# Nanobody design against a Burkholderiales chalcone isomerase domain protein

The target is a chalcone isomerase domain-containing protein from Burkholderiales, and the sequence used may be just one domain of it. The site is a helical surface with a mix of hydrophobic, polar and charged side chains. All structures and binding effects described here come from computation, not measurement.

Target sequence: MTASATSASTPTWPRMARCAGMLTLTAASAIYIPHAHATGSSFAPTEVVQGTPLVLQGSSTRYRAIFKVYDMALYLPRKVQTVEEALQLNGPVGIQFLALRDLPGADLGLSFIRGLKNNATPEQMQRYTLTSNRLIEIFSGRSKVAPGETFAMEFVPGQGTTFFIHGVQQGDPVGDDEYFGLILRIWLGDAPADRKLKASLVPAAAR

Starting nanobody: QVQLQESGGGLVQPGGSLRLSCAASGTPNSLILLGWYRQAPGKERELVASILDDGITDYAESVEGRFTISRDNVKNTLYLQMNSLKPEDTAMYYCRDVISNSWGQGTQVTVSS

Co-folded model of the target and the binder:
């Protein structure tokens, strides 16, 4: 029950789950790491998704006009050199965001649906319109994500995409493998949300 | 701020038809993705059909082929044509602007003989 005094389990947050003694609760105690308060692009170099280690492929800041909106990090099973390689890579994918200003839930939902429409075919949008309702509801159901709060996606092939807001899982996985490809194209597609962000996440090969 | 008001519900026999309407008003950015939801007694609210502002639609499997969602962007009105109604379609029906997370008050549809 009490892990604690516990439970100072991580260096950045109080004593969570560092068990003294010989017996550790390994199965029930996932390593709890508080989100980092990053300025700019101070994301961890690795992430684990369902036991699969991922490496930081790239990170940068999304702008709207001259104003910073969020920092974003893309995690892949291995580093890649092209957007096509990133879009075709088999395995789990992680995407983390750190809000740099108030991000109203409606504005996040609008950005997602516009990003999907700009990078998907009409046939894909039709196939995934109900799925897109589920994605949009995750963000539009809250008033905002505040500065310093995080949100994240974790994709697992065959399972779909799980969304997190400030470390809290938001329902069941959304969509299938193809749908995650559409989500990823919001930032890596031909009409990306921010061209400089795309270039920073997956630098183009030589000119 | 989006405001939504449904109408058109009622009592109908199995095999019958109803047409639901939803009058919407709001900001320009909030009427891009509209949907009809329903909640049957003892069940959770479920998405029935969705429509984008450019007319692309999608349907839950349980109603595909029987229900048709449409919208009039000039009147800002959302419609649900429900044909071949079954007792399991009995529910409170809600329209929703998904982006703004705004709901109507609902209109009851009851399918019984």
């Amino acid at each position: 029950m009490t892990a604690s005094a516990t439970s100072a389990s991580t260096p950045t947050w109080p004593r969570m789950a560092r068990c003294a003694g010989m017996l550790t609760l390994t199965a029930a105690s996932a390593i709890y790491i508080p989100h980092a308060h990053a300025t700019g692009s101070s994301f961890a170099p690795t992430e684990v998704v369902q036991g699969t280690p991922l490496v930081l492929q790239g990170s940068s800041t999304r702008y709207r006009a001259i104003f910073k909106v969020y920092d974003m990090a893309l995690y892949l099973p291995r580093k890649v050199q092209t957007v096509e390689e990133a879009l075709q890579l088999n395995g789990p994918v992680g995407i983390q965001f750190l809000a740099l200003r108030d991000l109203p839930g409606a504005d996040l939902g609008l950005s997602f649906i516009r990003g999907l429409k700009n990078n998907a075919t009409p046939e894909q949008m039709q196939r995934y319109t109900l799925t897109s309702n589920r994605l949009i509801e995750i963000f539009s159901g809250r008033s905002k994500v505040a500065p310093g709060e995080t949100f994240a996606m974790e994709f697992v092939p065959g399972q779909g995409t799980t969304f997190f807001i400030h470390g809290v899982q938001q329902g069941d996985p959304v969509g299938d493998d193809e749908y995650f490809g559409l989500i990823l194209r919001i930032w890596l597609g031909d009409a990306p949300a921010d061209r400089k962000l795309k270039a920073s996440l997956v630098p183009a090969a030589a000119r | 701020q989006v405001q939504l008001q449904e109408s058109g519900g009622g009592l109908v026999q199995p095999g019958g038809s109803l047409r639901l309407s939803c009058a919407a008003s709001g900001t320009p950015n909030s009427l891009i993705l509209l949907g009809w939801y329903r909640q049957a007694p003892g069940k959770e609210r479920e998405l029935v059909a969705s429509i984008l502002d450019d007319g692309i639609t999608d349907y839950a499997e349980s109603v595909e082929g029987r229900f048709t969602i449409s919208r009039d962007n000039v009147k800002n009105t959302l419609y649900l044509q429900m044909n071949s109604l079954k007792p399991e379609d009995t529910a409170m029906y809600y329209c929703r602007d998904v982006i703004s997370n705004s709901w109507g008050q609902g209109t009851q549809v009851t399918v019984s003989s």

Residues are numbered sequentially along each chain, not by an antibody scheme. The site lies between target residues Ala106 and Gly141. Each round makes one replacement in the baseline, the best binder up to that point.

## Round 1: T57A

The T57A form of the binder is predicted to grip the target much more tightly. Thr57 in CDR2 only grazes the target's Gln126, whereas Ala57 forms a backbone hydrogen bond to it. Losing the branched side chain may let the main chain settle closer to the target. T57A joins the baseline.

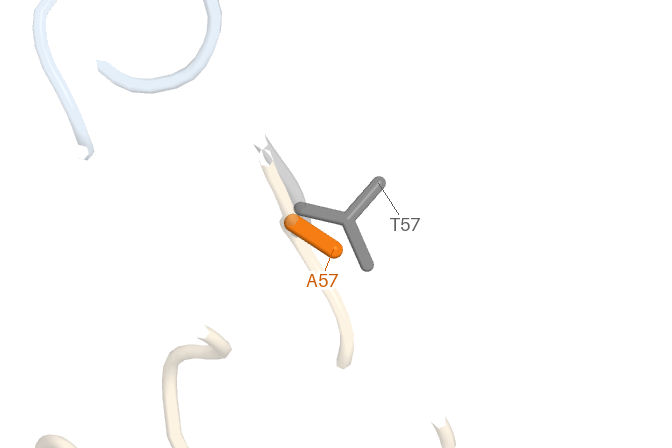
T57A, with no target residue near enough to draw; close-ups show old side chains in gray, new ones in orange and target residues in blue. In every panel, a dashed line is a polar contact in that particular model; the discussion ignores those that don't recur across predictions.

## Round 2: V98I

For V98I, the model expects binding to fall sharply. Val98 in CDR3 rests against the target's Asn133 and Ile136 and makes a backbone hydrogen bond to Ser140. The variant cannot be placed reliably, suggesting that this spot has no room for even one more carbon. Val98 stays.

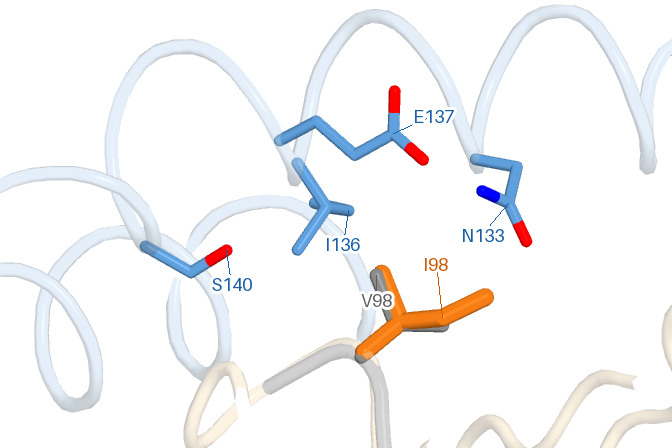
V98I overlaid on the baseline pose, with target Asn133, Ile136, Glu137 and Ser140.

## Round 3: I99M

With I99M in place, predicted binding falls steeply. Ile99 in CDR3 covers a hydrophobic patch formed by the target's Ala106, Gly109 and Leu110. Methionine is also nonpolar but gives no dependable pose, perhaps because its longer, flexible chain fits the patch poorly. Ile99 is kept.

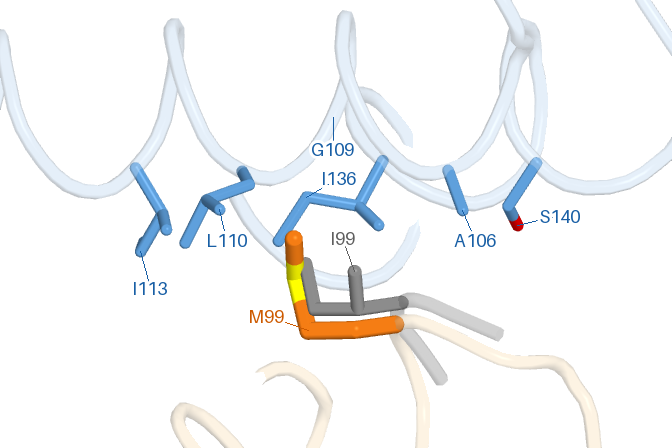
I99M beside target Ala106, Gly109, Leu110, Ile113, Ile136 and Ser140.

## Round 4: D53Y

The D53Y form is predicted to hold the target far more loosely. Asp53 in CDR2 makes a salt bridge with the target's Lys117. Tyrosine removes the negative charge and adds a bulky ring, either of which could explain why the model finds no convincing complex. The baseline is unchanged.

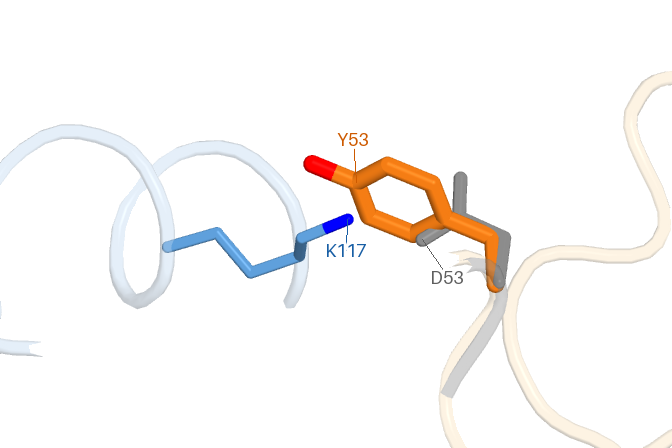
D53Y overlaid on the baseline pose, with target Lys117.

## Round 5: L52E

For L52E, the model expects a large drop in binding. Leu52 in CDR2 nestles against the target's Ile113 and Met125, while the variant's position is uncertain. Although the target's Lys117 is nearby, placing a carboxylate against these nonpolar residues probably costs more than any charge pairing could repay. Leu52 stays.

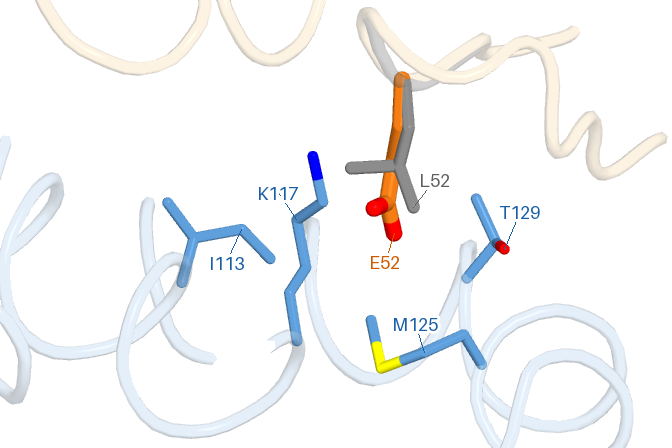
L52E overlaid on the baseline pose, with target Ile113, Lys117, Met125 and Thr129.

## Round 6: D53I

With D53I in place, computed binding weakens greatly. Isoleucine cannot reproduce the salt bridge from the binder's Asp53 to the target's Lys117, and no reliable pose emerges. It is smaller than tyrosine, so lost charge looks a likelier common cause than bulk. Asp53 is retained.

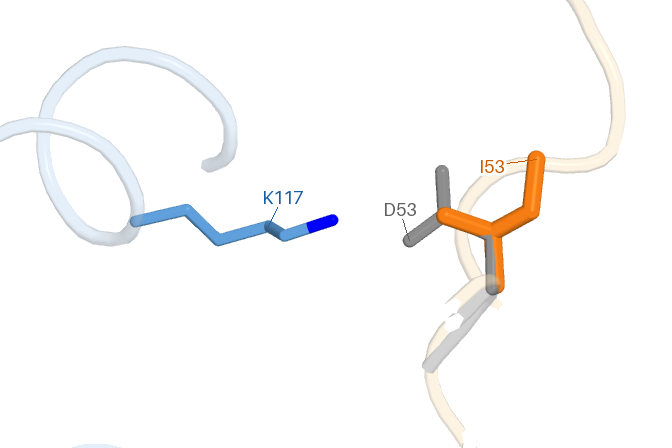
D53I overlaid on the baseline pose, with target Lys117.

## Round 7: L52D

The L52D form is predicted to grip much less tightly. Aspartate is close to leucine in shape, but it puts a charge where the binder meets the target's Ile113 and Met125, and the complex is again poorly defined. Both acidic replacements point to a need for hydrophobic contact here, and Leu52 remains.

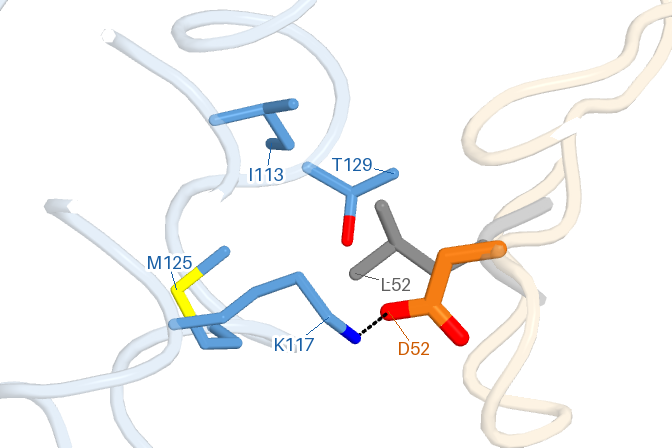
L52D beside target Ile113, Lys117, Met125 and Thr129.

## Round 8: D58L

For D58L, the model expects binding to fall a long way. Asp58 in CDR2 lies against the target's Thr129 and Leu130, and leucine yields no trustworthy pose. The baseline contacts do not explain this, although Asp58 hydrogen-bonds to the backbone of both residues in the starting design, hinting at a polar role. Asp58 stays.

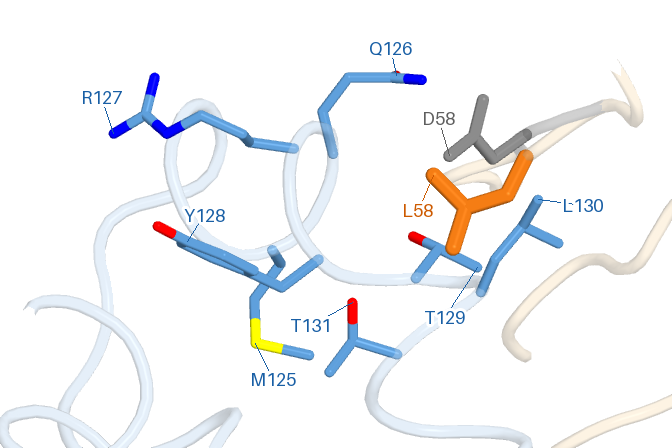
D58L overlaid on the baseline pose, with target Met125 through Thr131.

## Round 9: S50F

With S50F in place, predicted binding drops sharply. Ser50 in CDR2 hydrogen-bonds to the target's Asn133. Phenylalanine has no hydroxyl to keep that bond and probably crowds the helix, and the model cannot settle on a pose. The replacement is discarded.

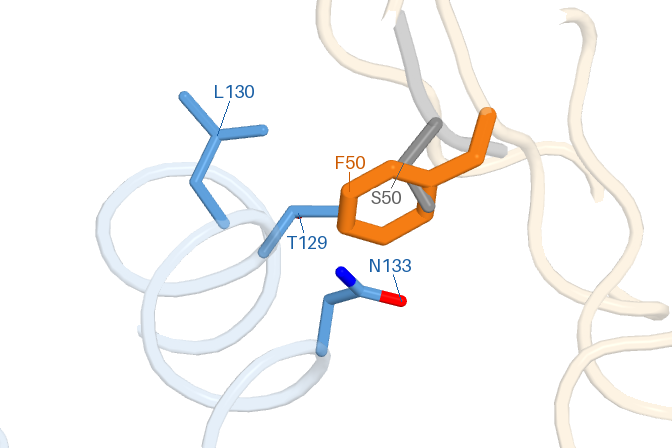
S50F beside target Thr129, Leu130 and Asn133.

## Round 10: S50D

The S50D form is expected to bind far more weakly. Aspartate could in principle accept a hydrogen bond from the target's Asn133, yet it too leaves the complex unresolved. Polarity alone seems insufficient: taken with S50F, this suggests that the position suits a small, neutral hydroxyl. Ser50 is kept.

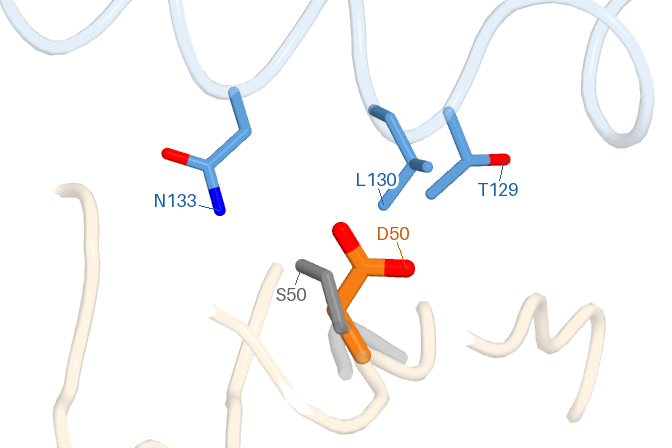
S50D beside target Thr129, Leu130 and Asn133.

## Round 11: I99T

For I99T, the model expects binding to fall. Thr99 keeps isoleucine's contacts with the target's Gly109 and Leu110, but loses Ala106 and touches Ile113 instead. The drop is milder than with methionine, so branching may preserve part of the fit, while the smaller, polar side chain covers the patch less well. Ile99 stays.

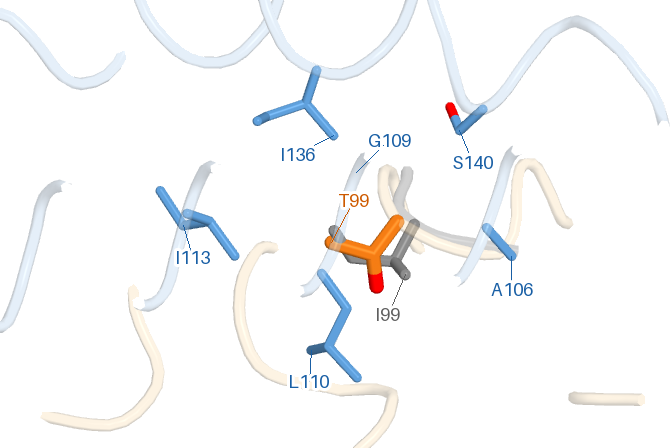
I99T beside target Ala106, Gly109, Leu110, Ile113, Ile136 and Ser140.

## Round 12: I32P

With I32P in place, predicted binding rises. Ile32 in CDR1 touches the target's Leu110 and Ile113, whereas Pro32 touches only Leu110, so added contact is not the explanation. Proline restricts the backbone and may hold the loop in a favorable shape. I32P is carried forward alongside T57A.

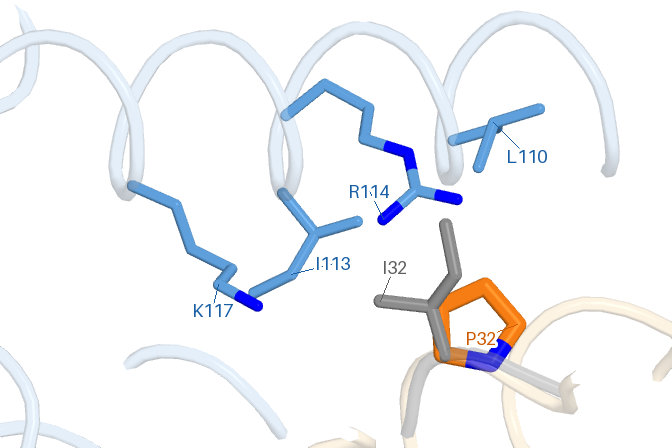
I32P beside target Leu110, Ile113, Arg114 and Lys117.

## Round 13: I51R

The I51R form is predicted to grip the target much less tightly. Ile51 in CDR2 hardly reaches the target's Thr129, so the contacts do not account for the variant's lack of a reliable pose. This side chain usually points into a nanobody's core, where arginine could disturb the loop's support. Ile51 remains.

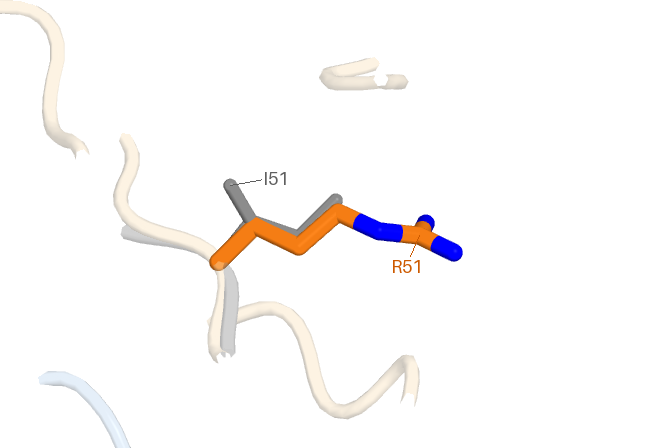
I51R overlaid on the baseline pose, with no target residue near enough to draw.

## Round 14: R96L

For R96L, the model expects a steep fall in binding. Arg96 in CDR3 lies against the target's Glu137 and forms a salt bridge with it, while the shorter, neutral Leu96 only brushes it. The binder's Asn101 gains contact with the target's Gly141, but this apparently cannot make up for the lost charge pair. Arg96 is retained.

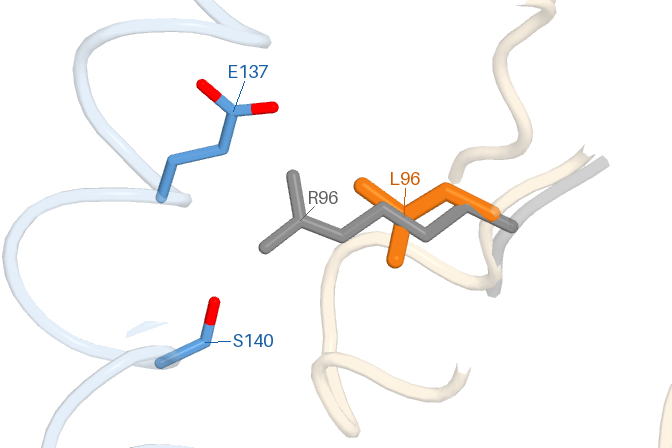
R96L beside target Glu137 and Ser140.

## Round 15: I56F

With I56F in place, computed binding falls greatly. Ile56 in CDR2 fits against the target's Pro122, Met125 and Gln126. Phenylalanine is still hydrophobic but gives no credible pose, probably because its ring is too large or too flat for this spot. Ile56 stays.

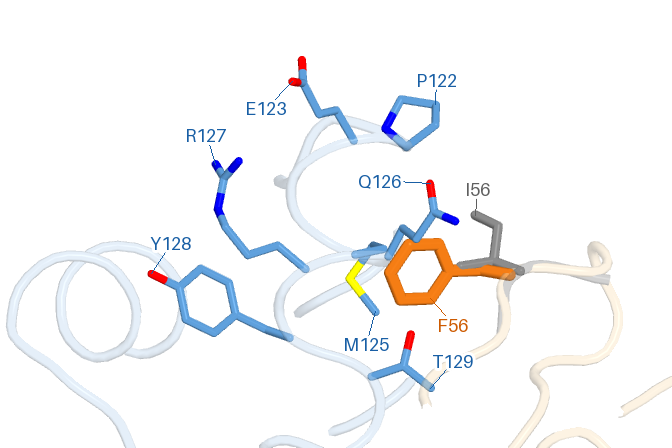
I56F overlaid on the baseline pose, with target Pro122, Glu123 and Met125 through Thr129.

## Round 16: Y59K

The Y59K form is predicted to grip the target much more tightly. Both tyrosine and lysine at this CDR2 position only skim the target's Leu130, so direct contacts do not explain the gain. An indirect effect on loop shape or overall charge is possible. Y59K joins T57A and I32P in the baseline.

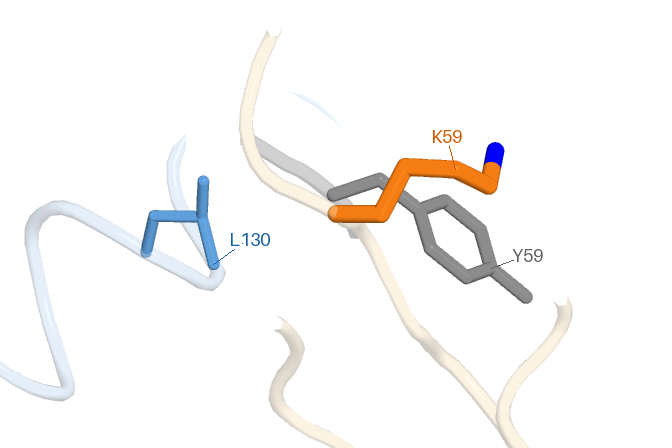
Y59K beside target Leu130.

## Round 17: D53H

For D53H, the model expects binding to drop sharply. Histidine is polar but lacks the negative charge that pairs the binder's Asp53 with the target's Lys117, and no dependable pose results. Aromatic, aliphatic and polar replacements all fare alike here, which points to the salt bridge as the requirement. Asp53 stays.

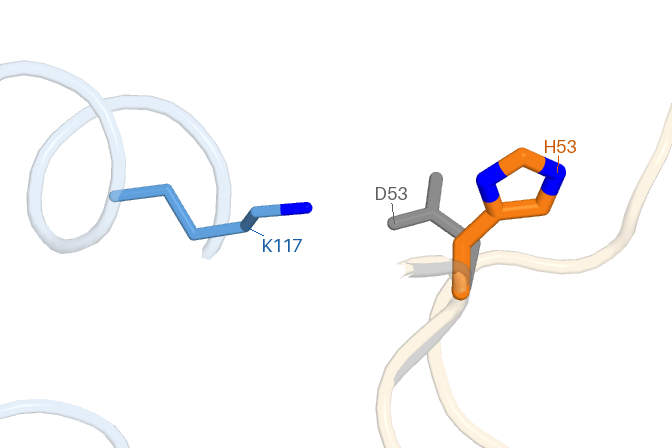
D53H overlaid on the baseline pose, with target Lys117.

## The best design

The best design is I32P+T57A+Y59K. It is predicted to bind far better than the starting nanobody, and its interface is modelled with confidence.

Final sequence: QVQLQESGGGLVQPGGSLRLSCAASGTPNSLPLLGWYRQAPGKERELVASILDDGIADKAESVEGRFTISRDNVKNTLYLQMNSLKPEDTAMYYCRDVISNSWGQGTQVTVSS

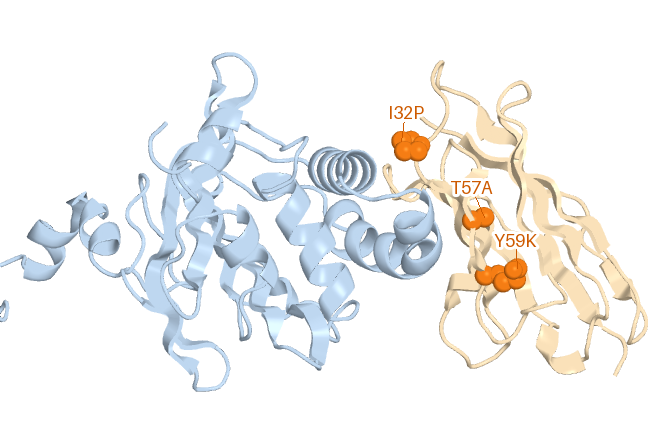
The final complex, with the target in pale blue, the binder in pale orange and side chains that differ from the start as orange spheres.

## What this target wants from a binder

The predictions favor two charge pairings: binder Asp53 with target Lys117, and binder Arg96 with target Glu137. They also favor closely sized aliphatic side chains on the binder, with Leu52 against Ile113 and Met125, Ile56 against Pro122, Met125 and Gln126, Val98 against Asn133 and Ile136, and Ile99 against Ala106, Gly109 and Leu110. Binder position 50 suits a small hydroxyl for the target's Asn133, and position 58 prefers aspartate to leucine. The binder's Leu33, Tyr37, Leu47 and Asp54 also contact the target but are untested.

The predictions argue against removing the charge at binder position 53 or 96, placing an acid at 50 or 52, enlarging 50, 56 or 98, swapping Ile99 for methionine or threonine, and putting arginine at 51. The computed gains come from lightly contacting positions, through proline at 32, alanine at 57 and lysine at 59. Overall, they favor keeping the main contacts intact and adjusting the loop residues beside them.